The target was a DUF5067 domain-containing protein from Lachnospiraceae.

Target sequence: MPELESAIARSLNETCEFTKDGQSLYTVTITGVSFTDRRAVVDTEEPEKILLVTYTYQSLTDDPVLVDDMSFRCIINDTEVAPPYYLTDQVMPELSVRDQPVTAELAYNVPANTEKAALYLTNTSNPEGDSFLVTASSIQ

Starting minibinder sequence: MSEEKKREILKLLKFLSDIIFLSRNPARMIQDIVEESPEGDEAAKERIEWYLESLKRLSKVITATIEKIAEIANR

In silico complex, binder last:
Amino acid sequence: MPELESAIARSLNETCEFTKDGQSLYTVTITGVSFTDRRAVVDTEEPEKILLVTYTYQSLTDDPVLVDDMSFRCIINDTEVAPPYYLTDQVMPELSVRDQPVTAELAYNVPANTEKAALYLTNTSNPEGDSFLVTASSIQ
Amino acid sequence: MSEEKKREILKLLKFLSDIIFLSRNPARMIQDIVEESPEGDEAAKERIEWYLESLKRLSKVITATIEKIAEIANR
């Protein structure tokens, strides 16, 4: 992904603040990256491993925000973009009104040999603006 | 209908509702890009393709979930 070079580096539990014209709009914090045995009852393909990502976000303005899977790309082993996988019991994102934190989950179908994962975060309403690359020190 | 079957179907119906809700966002993003993009914008074409691929993926999950519900209901 050529856009990775402009992304701001972040770690787990470090706040990613999205701004526009110097004004803070909302925050996203990735709080966990792990492998899980949770599955969908409805599998269209059989996954090798499932990477589970937990995150929290909140609007900082009077405009509510929804941060869903469109804001994320999962990059494994520095090169491969992992496809999303939808767990039947996944905690889905909900609309965050001003200062109301929302916690949600994402899942990705990853190769069995996955050793590194990073989440590339963007604001889909301002794709030319802030972007972050969030790396986990280890995958639990 | 057994209680286990009811629980299974209700869980899948909630999942189906969530997936349908998620599918609205890629469609709106495509609409916005189409309305705002100048002629010949190659970056816009790539974004539209990405959102279309997301819709295709979600559509497969929706269809498979509907079929699973029907299968359980007919047991």
């Amino acid at each position: 992904m050529p856009e990775l070079e402009s992304a701001i580096a972040r770690s787990l539990n470090e706040t990613c603040e999205f701004t526009k014209d110097g004004q803070s709009l909302y925050t996203v914090t990735i709080t966990g990256v792990s492998f899980t045995d949770r599955r969908a009852v409805v599998d269209t393909e059989e996954p090798e491993k499932i990477l589970l990502v937990t995150y929290t976000y909140q609007s900082l303005t009077d405009d509510p925000v929804l941060v869903d899977d469109m804001s994320f790309r999962c990059i494994i082993n520095d090169t491969e973009v992992a496809p999303p996988y939808y767990l039947t019991d996944q905690v889905m994102p909900e609309l965050s009104v001003r200062d109301q934190p929302v916690t949600a989950e994402l899942a990705y179908n990853v190769p069995a040999n996955t050793e590194k994962a990073a989440l590339y975060l963007t604001n889909t309403s301002n794709p030319e603006g802030d972007s972050f690359l969030v790396t986990a020190s280890s995958i639990q | 209908m057994s209680e286990e079957k009811k629980r299974e179907i209700l869980k899948l119906l909630k999942f189906l509702s969530d997936i349908i809700f998620l599918s609205r966002n890629p469609a709106r993003m495509i609409q916005d890009i189409v309305e705002e993009s100048p002629e010949g914008d190659e970056a816009a074409k790539e974004r539209i393709e990405w959102y279309l691929e997301s819709l295709k993926r979600l559509s497969k999950v929706i269809t498979a979930t509907i079929e699973k519900i029907a299968e359980i209901a007919n047991r």

All structures and effects on binding described here were computed with a structure prediction model, not measured.

## Position 25

The first variant changed the binder's N to H at position 25, in helix 1, where asparagine hydrogen-bonded to target D68. The result was a predicted gain, and the variant became the reference. Histidine kept that bond, formed another to target T124 and packed against D68, M70 and T124. Its ring probably suited a site offering both polar partners and nonpolar surface.

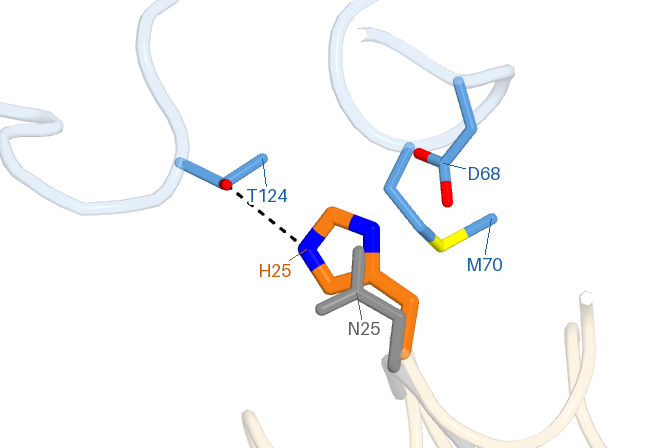
N to H at position 25 beside D68, M70 and T124, with the old side chain gray, the new one orange and target residues blue. Throughout, dashed lines are the polar contacts of just the one model drawn; the description keeps to bonds found in a majority of the models.

## Positions 15 and 47

F to I at position 15 was paired with R to W at position 47. The phenylalanine, in helix 1, lay against target Y86, L87 and T88; the arginine, in helix 2, grazed T124 and P127. The variant came out far behind in the prediction and was dropped. It could not be placed confidently on the target, leaving no contacts to explain the loss.

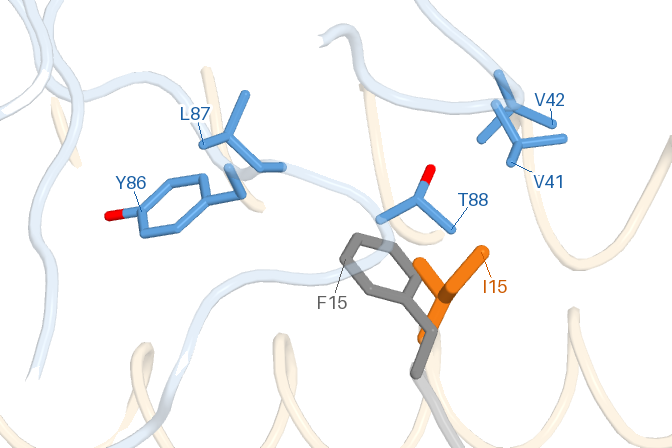
F to I at position 15, with target Y86, L87 and T88.

## Positions 21 and 29

Helix 1 received F to M at position 21 and M to K at position 29, which had touched target L66 and T124 respectively. A predicted loss left the reference unchanged. Binder M21 made no lasting contact, K29 hydrogen-bonded to the target's T124 backbone, and H25 lost its bond to T124. The new bond may have been poor compensation for nonpolar packing.

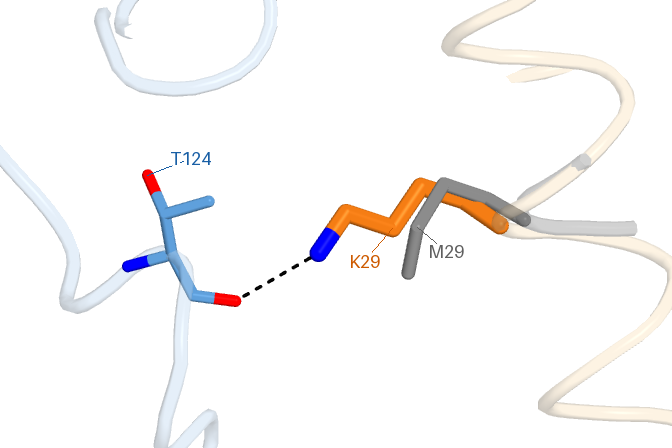
M to K at position 29, with target T124.

## Positions 19 and 29

I to M at position 19, which rested on target Y86, accompanied M to L at position 29, beside T124. This variant came out ahead in the prediction and became the reference. Binder M19 stayed on Y86, while L29 reached M70 as well as T124. In helix 2, V61 and T65 picked up target Y86 and V42. Broader hydrophobic packing was a plausible cause, though neither substitution was tested alone.

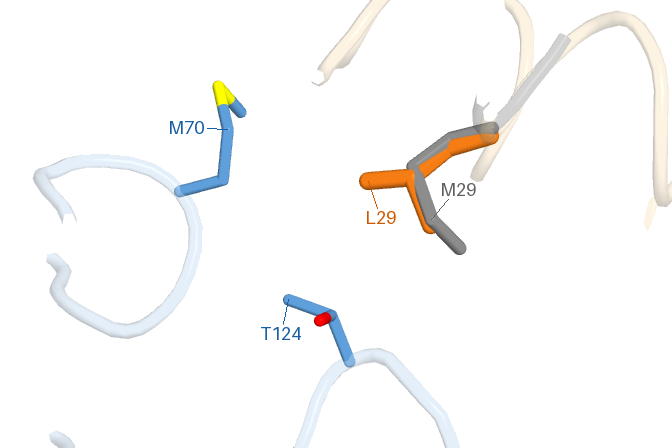
M to L at position 29, with target M70 and T124.

## Positions 11 and 64

The substitutions were K to A at position 11, which touched target T88, and A to L at position 64, which skimmed V42 and T44. Predicted binding was essentially unchanged, so the reference stood. Binder L64 packed on V42 and T44, but A11 lost T88 and T65 lost V42. These changes may have cancelled, or mattered little.

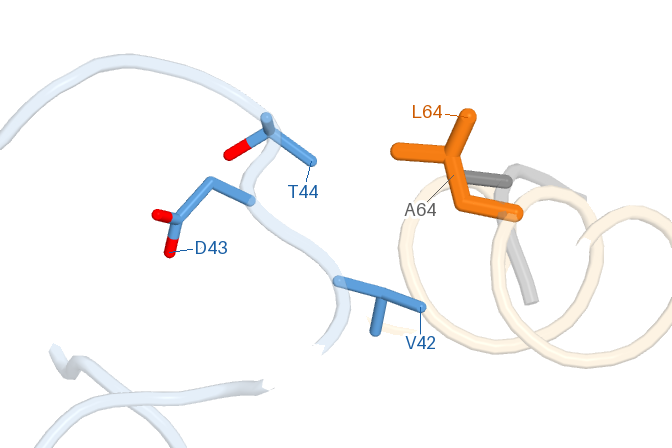
A to L at position 64, with target V42, D43 and T44.

## Positions 22 and 54

L to W at position 22 and S to H at position 54 enlarged side chains facing target Y86 and M92, and target M70, respectively. The pair fell behind in the prediction and was discarded. Tryptophan additionally reached target D69, P93 and L106, and histidine reached P84. However, binder F15 shifted from Y86 and L87 toward A40 and V41, suggesting that the added bulk disturbed the fit.

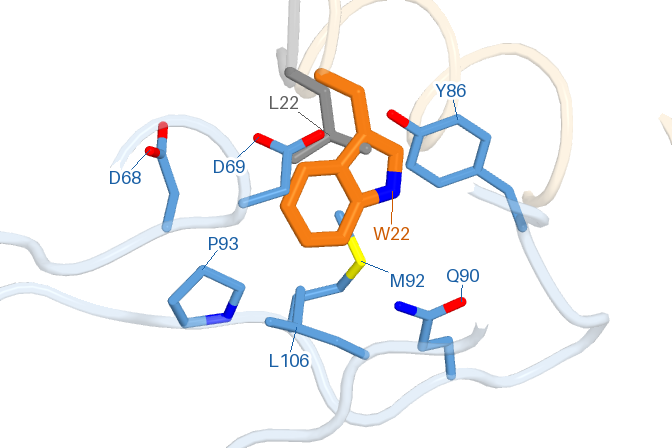
L to W at position 22, with target D69, Y86, M92, P93 and L106.

## Position 7

R to E at position 7 reversed a charge in helix 1 that had no steady target partner. The prediction was level, and the reference was kept. Glutamate also stayed clear of the target, which likely explained the indifference.

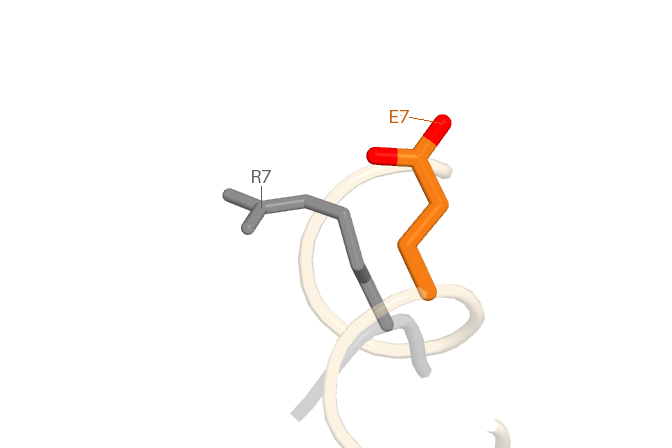
R to E at position 7, with no target residue near enough to draw.

## Positions 19 and 60

M to L at position 19, on target Y86, was combined with K to R at position 60, which brushed T44. Neither a gain nor a loss was predicted, and the variant was not adopted. Leucine retained Y86 and arginine formed a salt bridge with target E45, perhaps offset by binder V61 and T65 losing their packing.

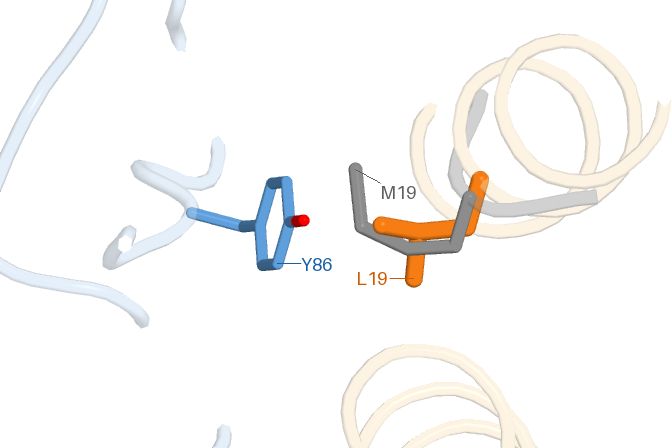
M to L at position 19, with target Y86.

## Positions 15 and 57

This variant carried F to L at position 15 and R to K at position 57. The phenylalanine had covered target Y86, L87 and T88, and the arginine P84 and Y86. A large predicted loss ruled it out. Leucine kept only T88, lysine hydrogen-bonded to the P84 backbone, and binder M19 and L22 also left Y86. Uncovering that tyrosine was probably costly.

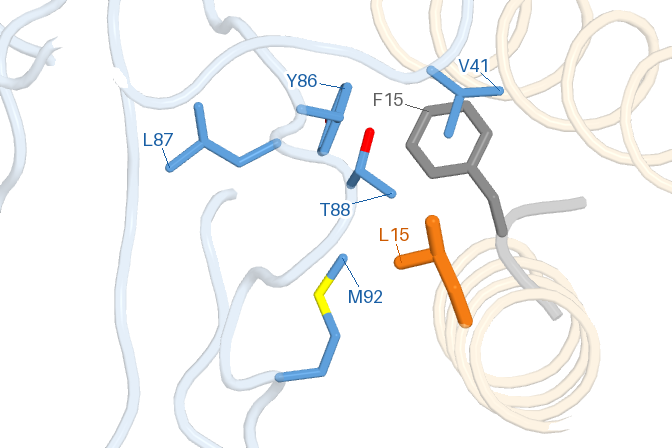
F to L at position 15, with target Y86, L87, T88 and M92.

## Position 22

L to R at position 22 replaced a side chain packed on target Y86 and M92. It came out behind in the prediction and was not retained. Arginine kept both contacts and added a salt bridge to target D69, but binder H25 lost its bond to T124. The bridge may not have repaid that disturbance and the cost of partly burying a charge.

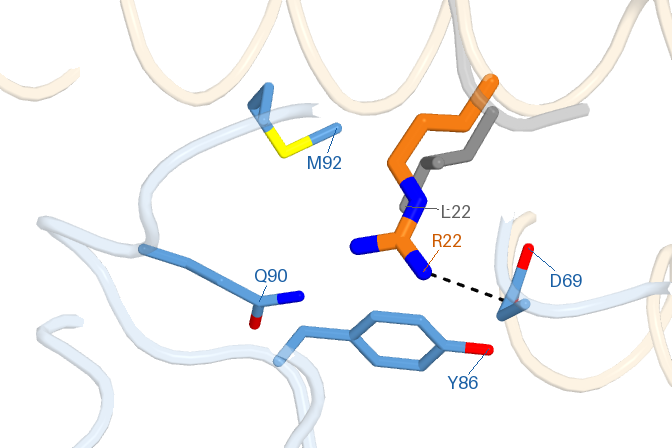
L to R at position 22, with target D69, Y86 and M92.

## Positions 25 and 50

H to R at position 25 came with W to Y at position 50. Histidine had engaged target D68, M70 and T124, and tryptophan M70 and R73. The outcome was a predicted loss, so the reference stayed. Arginine paired with D68 and hydrogen-bonded to T124, and tyrosine kept R73. Neither touched M70, a possible reason for the decline.

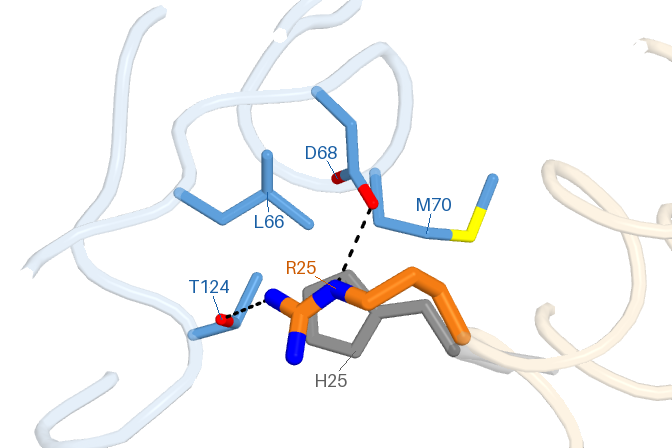
H to R at position 25, with target D68, M70 and T124.

## Positions 36 and 58

E to N at position 36, which had no steady target contact, joined L to Y at position 58, which packed on target Y86. A predicted gain made this the new reference. Tyrosine preserved the packing and hydrogen-bonded to D69 and Y86, while binder F15 and M19 gained M92 and L22 moved off Y86 and M92. Binder N36 remained out of contact, so the tyrosine seemed the likelier contributor, although it was not isolated.

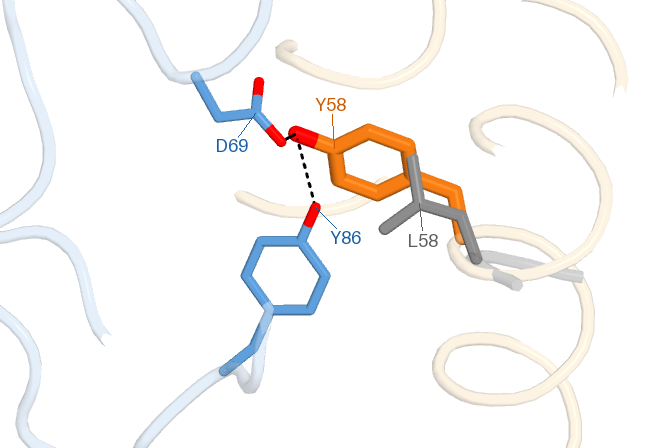
L to Y at position 58, with target D69 and Y86.

## Positions 22 and 54 revisited

L to M at position 22, now against target P93, was tried with S to W at position 54, against M70. The variant trailed in the prediction and was set aside. Methionine touched M92 and tryptophan spread over D69, M70 and P84, but binder L29 lost M70 and T124. As with histidine, a large residue at position 54 may have crowded the interface.

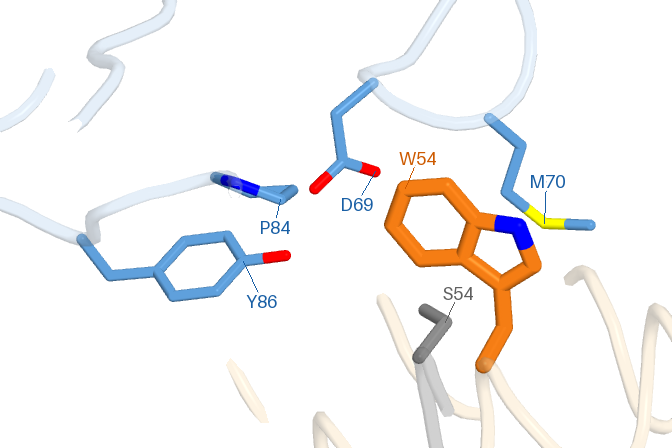
S to W at position 54, with target D69, M70, P84 and Y86.

## Position 15

F to V at position 15 shortened a side chain spanning target Y86, L87, T88 and M92. This alone brought a large predicted loss, and phenylalanine stayed. Valine reached only Y86, and binder M19 lost M92. Every variant with an aliphatic residue here had fallen far behind, suggesting that this loop needed the broad aromatic ring.

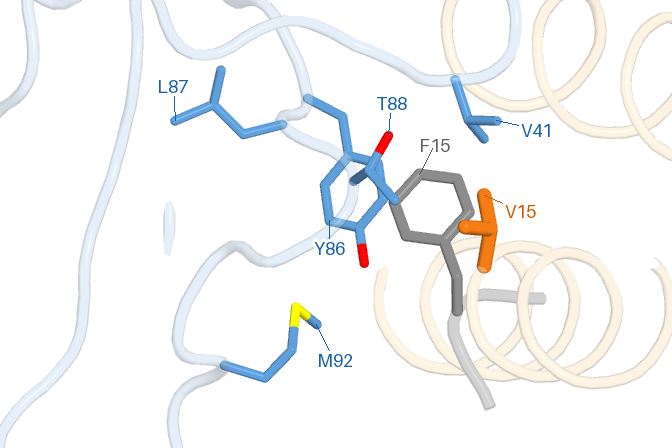
F to V at position 15, with target Y86, L87, T88 and M92.

## Positions 57 and 58

R to K at position 57 and Y to K at position 58 altered neighbors that packed on target Y86, the arginine also touching P84 and the tyrosine bonding to D69 and Y86. Predicted binding held steady, and the reference remained. Binder K57 kept its packing and formed a salt bridge with E45; K58 formed one with D69 while packing on and hydrogen-bonding to Y86. Lysine apparently filled both roles, which pointed to position 15 as the main cause of the earlier loss involving K57.

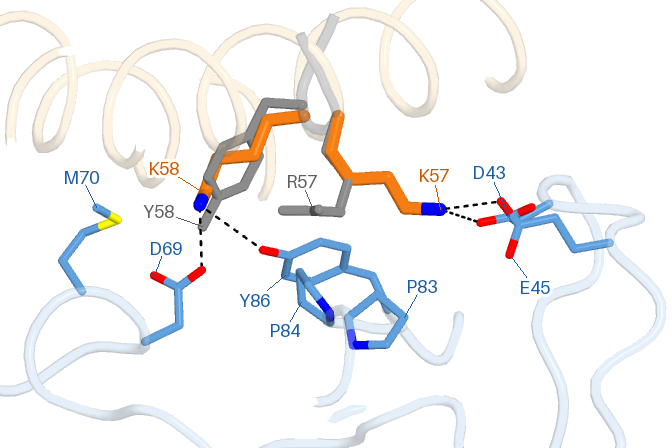
R to K at position 57 and Y to K at position 58, with target E45, D69, P84 and Y86.

## Positions 50 and 58

W to F at position 50, on target R73, accompanied Y to K at position 58, on D69 and Y86. The prediction showed a tie, and neither was carried forward. Phenylalanine kept R73, and lysine again engaged D69 and Y86, so the relevant chemistry seemed preserved.

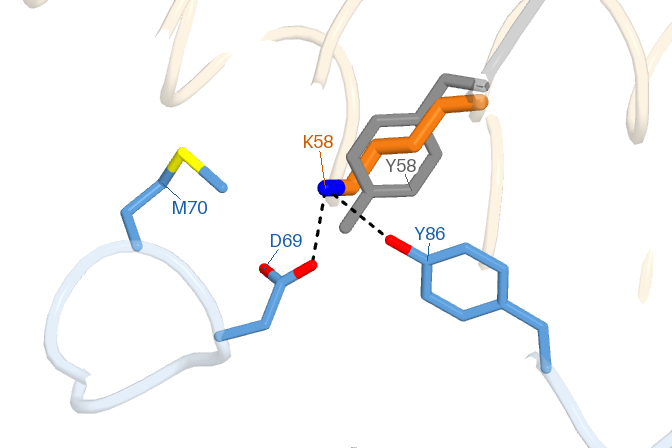
Y to K at position 58, with target D69, M70 and Y86.

## The resulting design

The best design carried I to M at position 19, N to H at 25, M to L at 29, E to N at 36 and L to Y at 58. It came out far ahead of the start in the prediction, with a confidently modelled interface.

Final sequence: MSEEKKREILKLLKFLSDMIFLSRHPARLIQDIVENSPEGDEAAKERIEWYLESLKRYSKVITATIEKIAEIANR

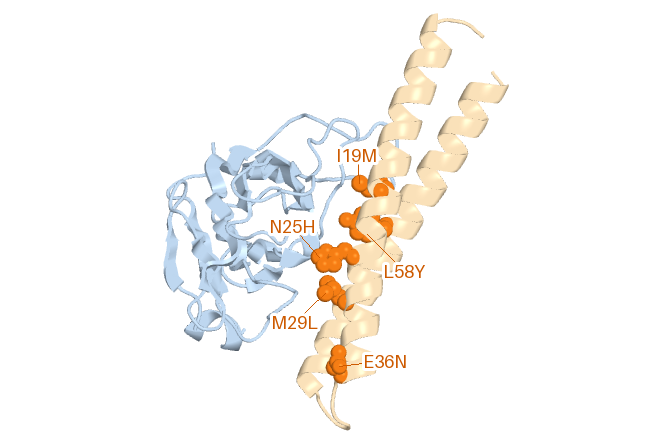
The final complex, with the target pale blue, the binder pale orange and side chains differing from the start as orange spheres.

The predictions favored covering the target surfaces around Y86 and M70. Near Y86, that meant phenylalanine at binder position 15, methionine or leucine at 19, leucine at 22, and tyrosine or lysine at 58 to combine packing with a polar bond to target D69. Near M70, they favored histidine at binder position 25, bonded to target D68, with leucine at 29 and a small residue at 54.

They disfavored smaller aliphatic residues at 15, arginine at 22 and, on evidence from paired substitutions only, bulk at 54 or positive charge at 25 and 29. Added salt bridges brought no predicted gain in any variant that formed them.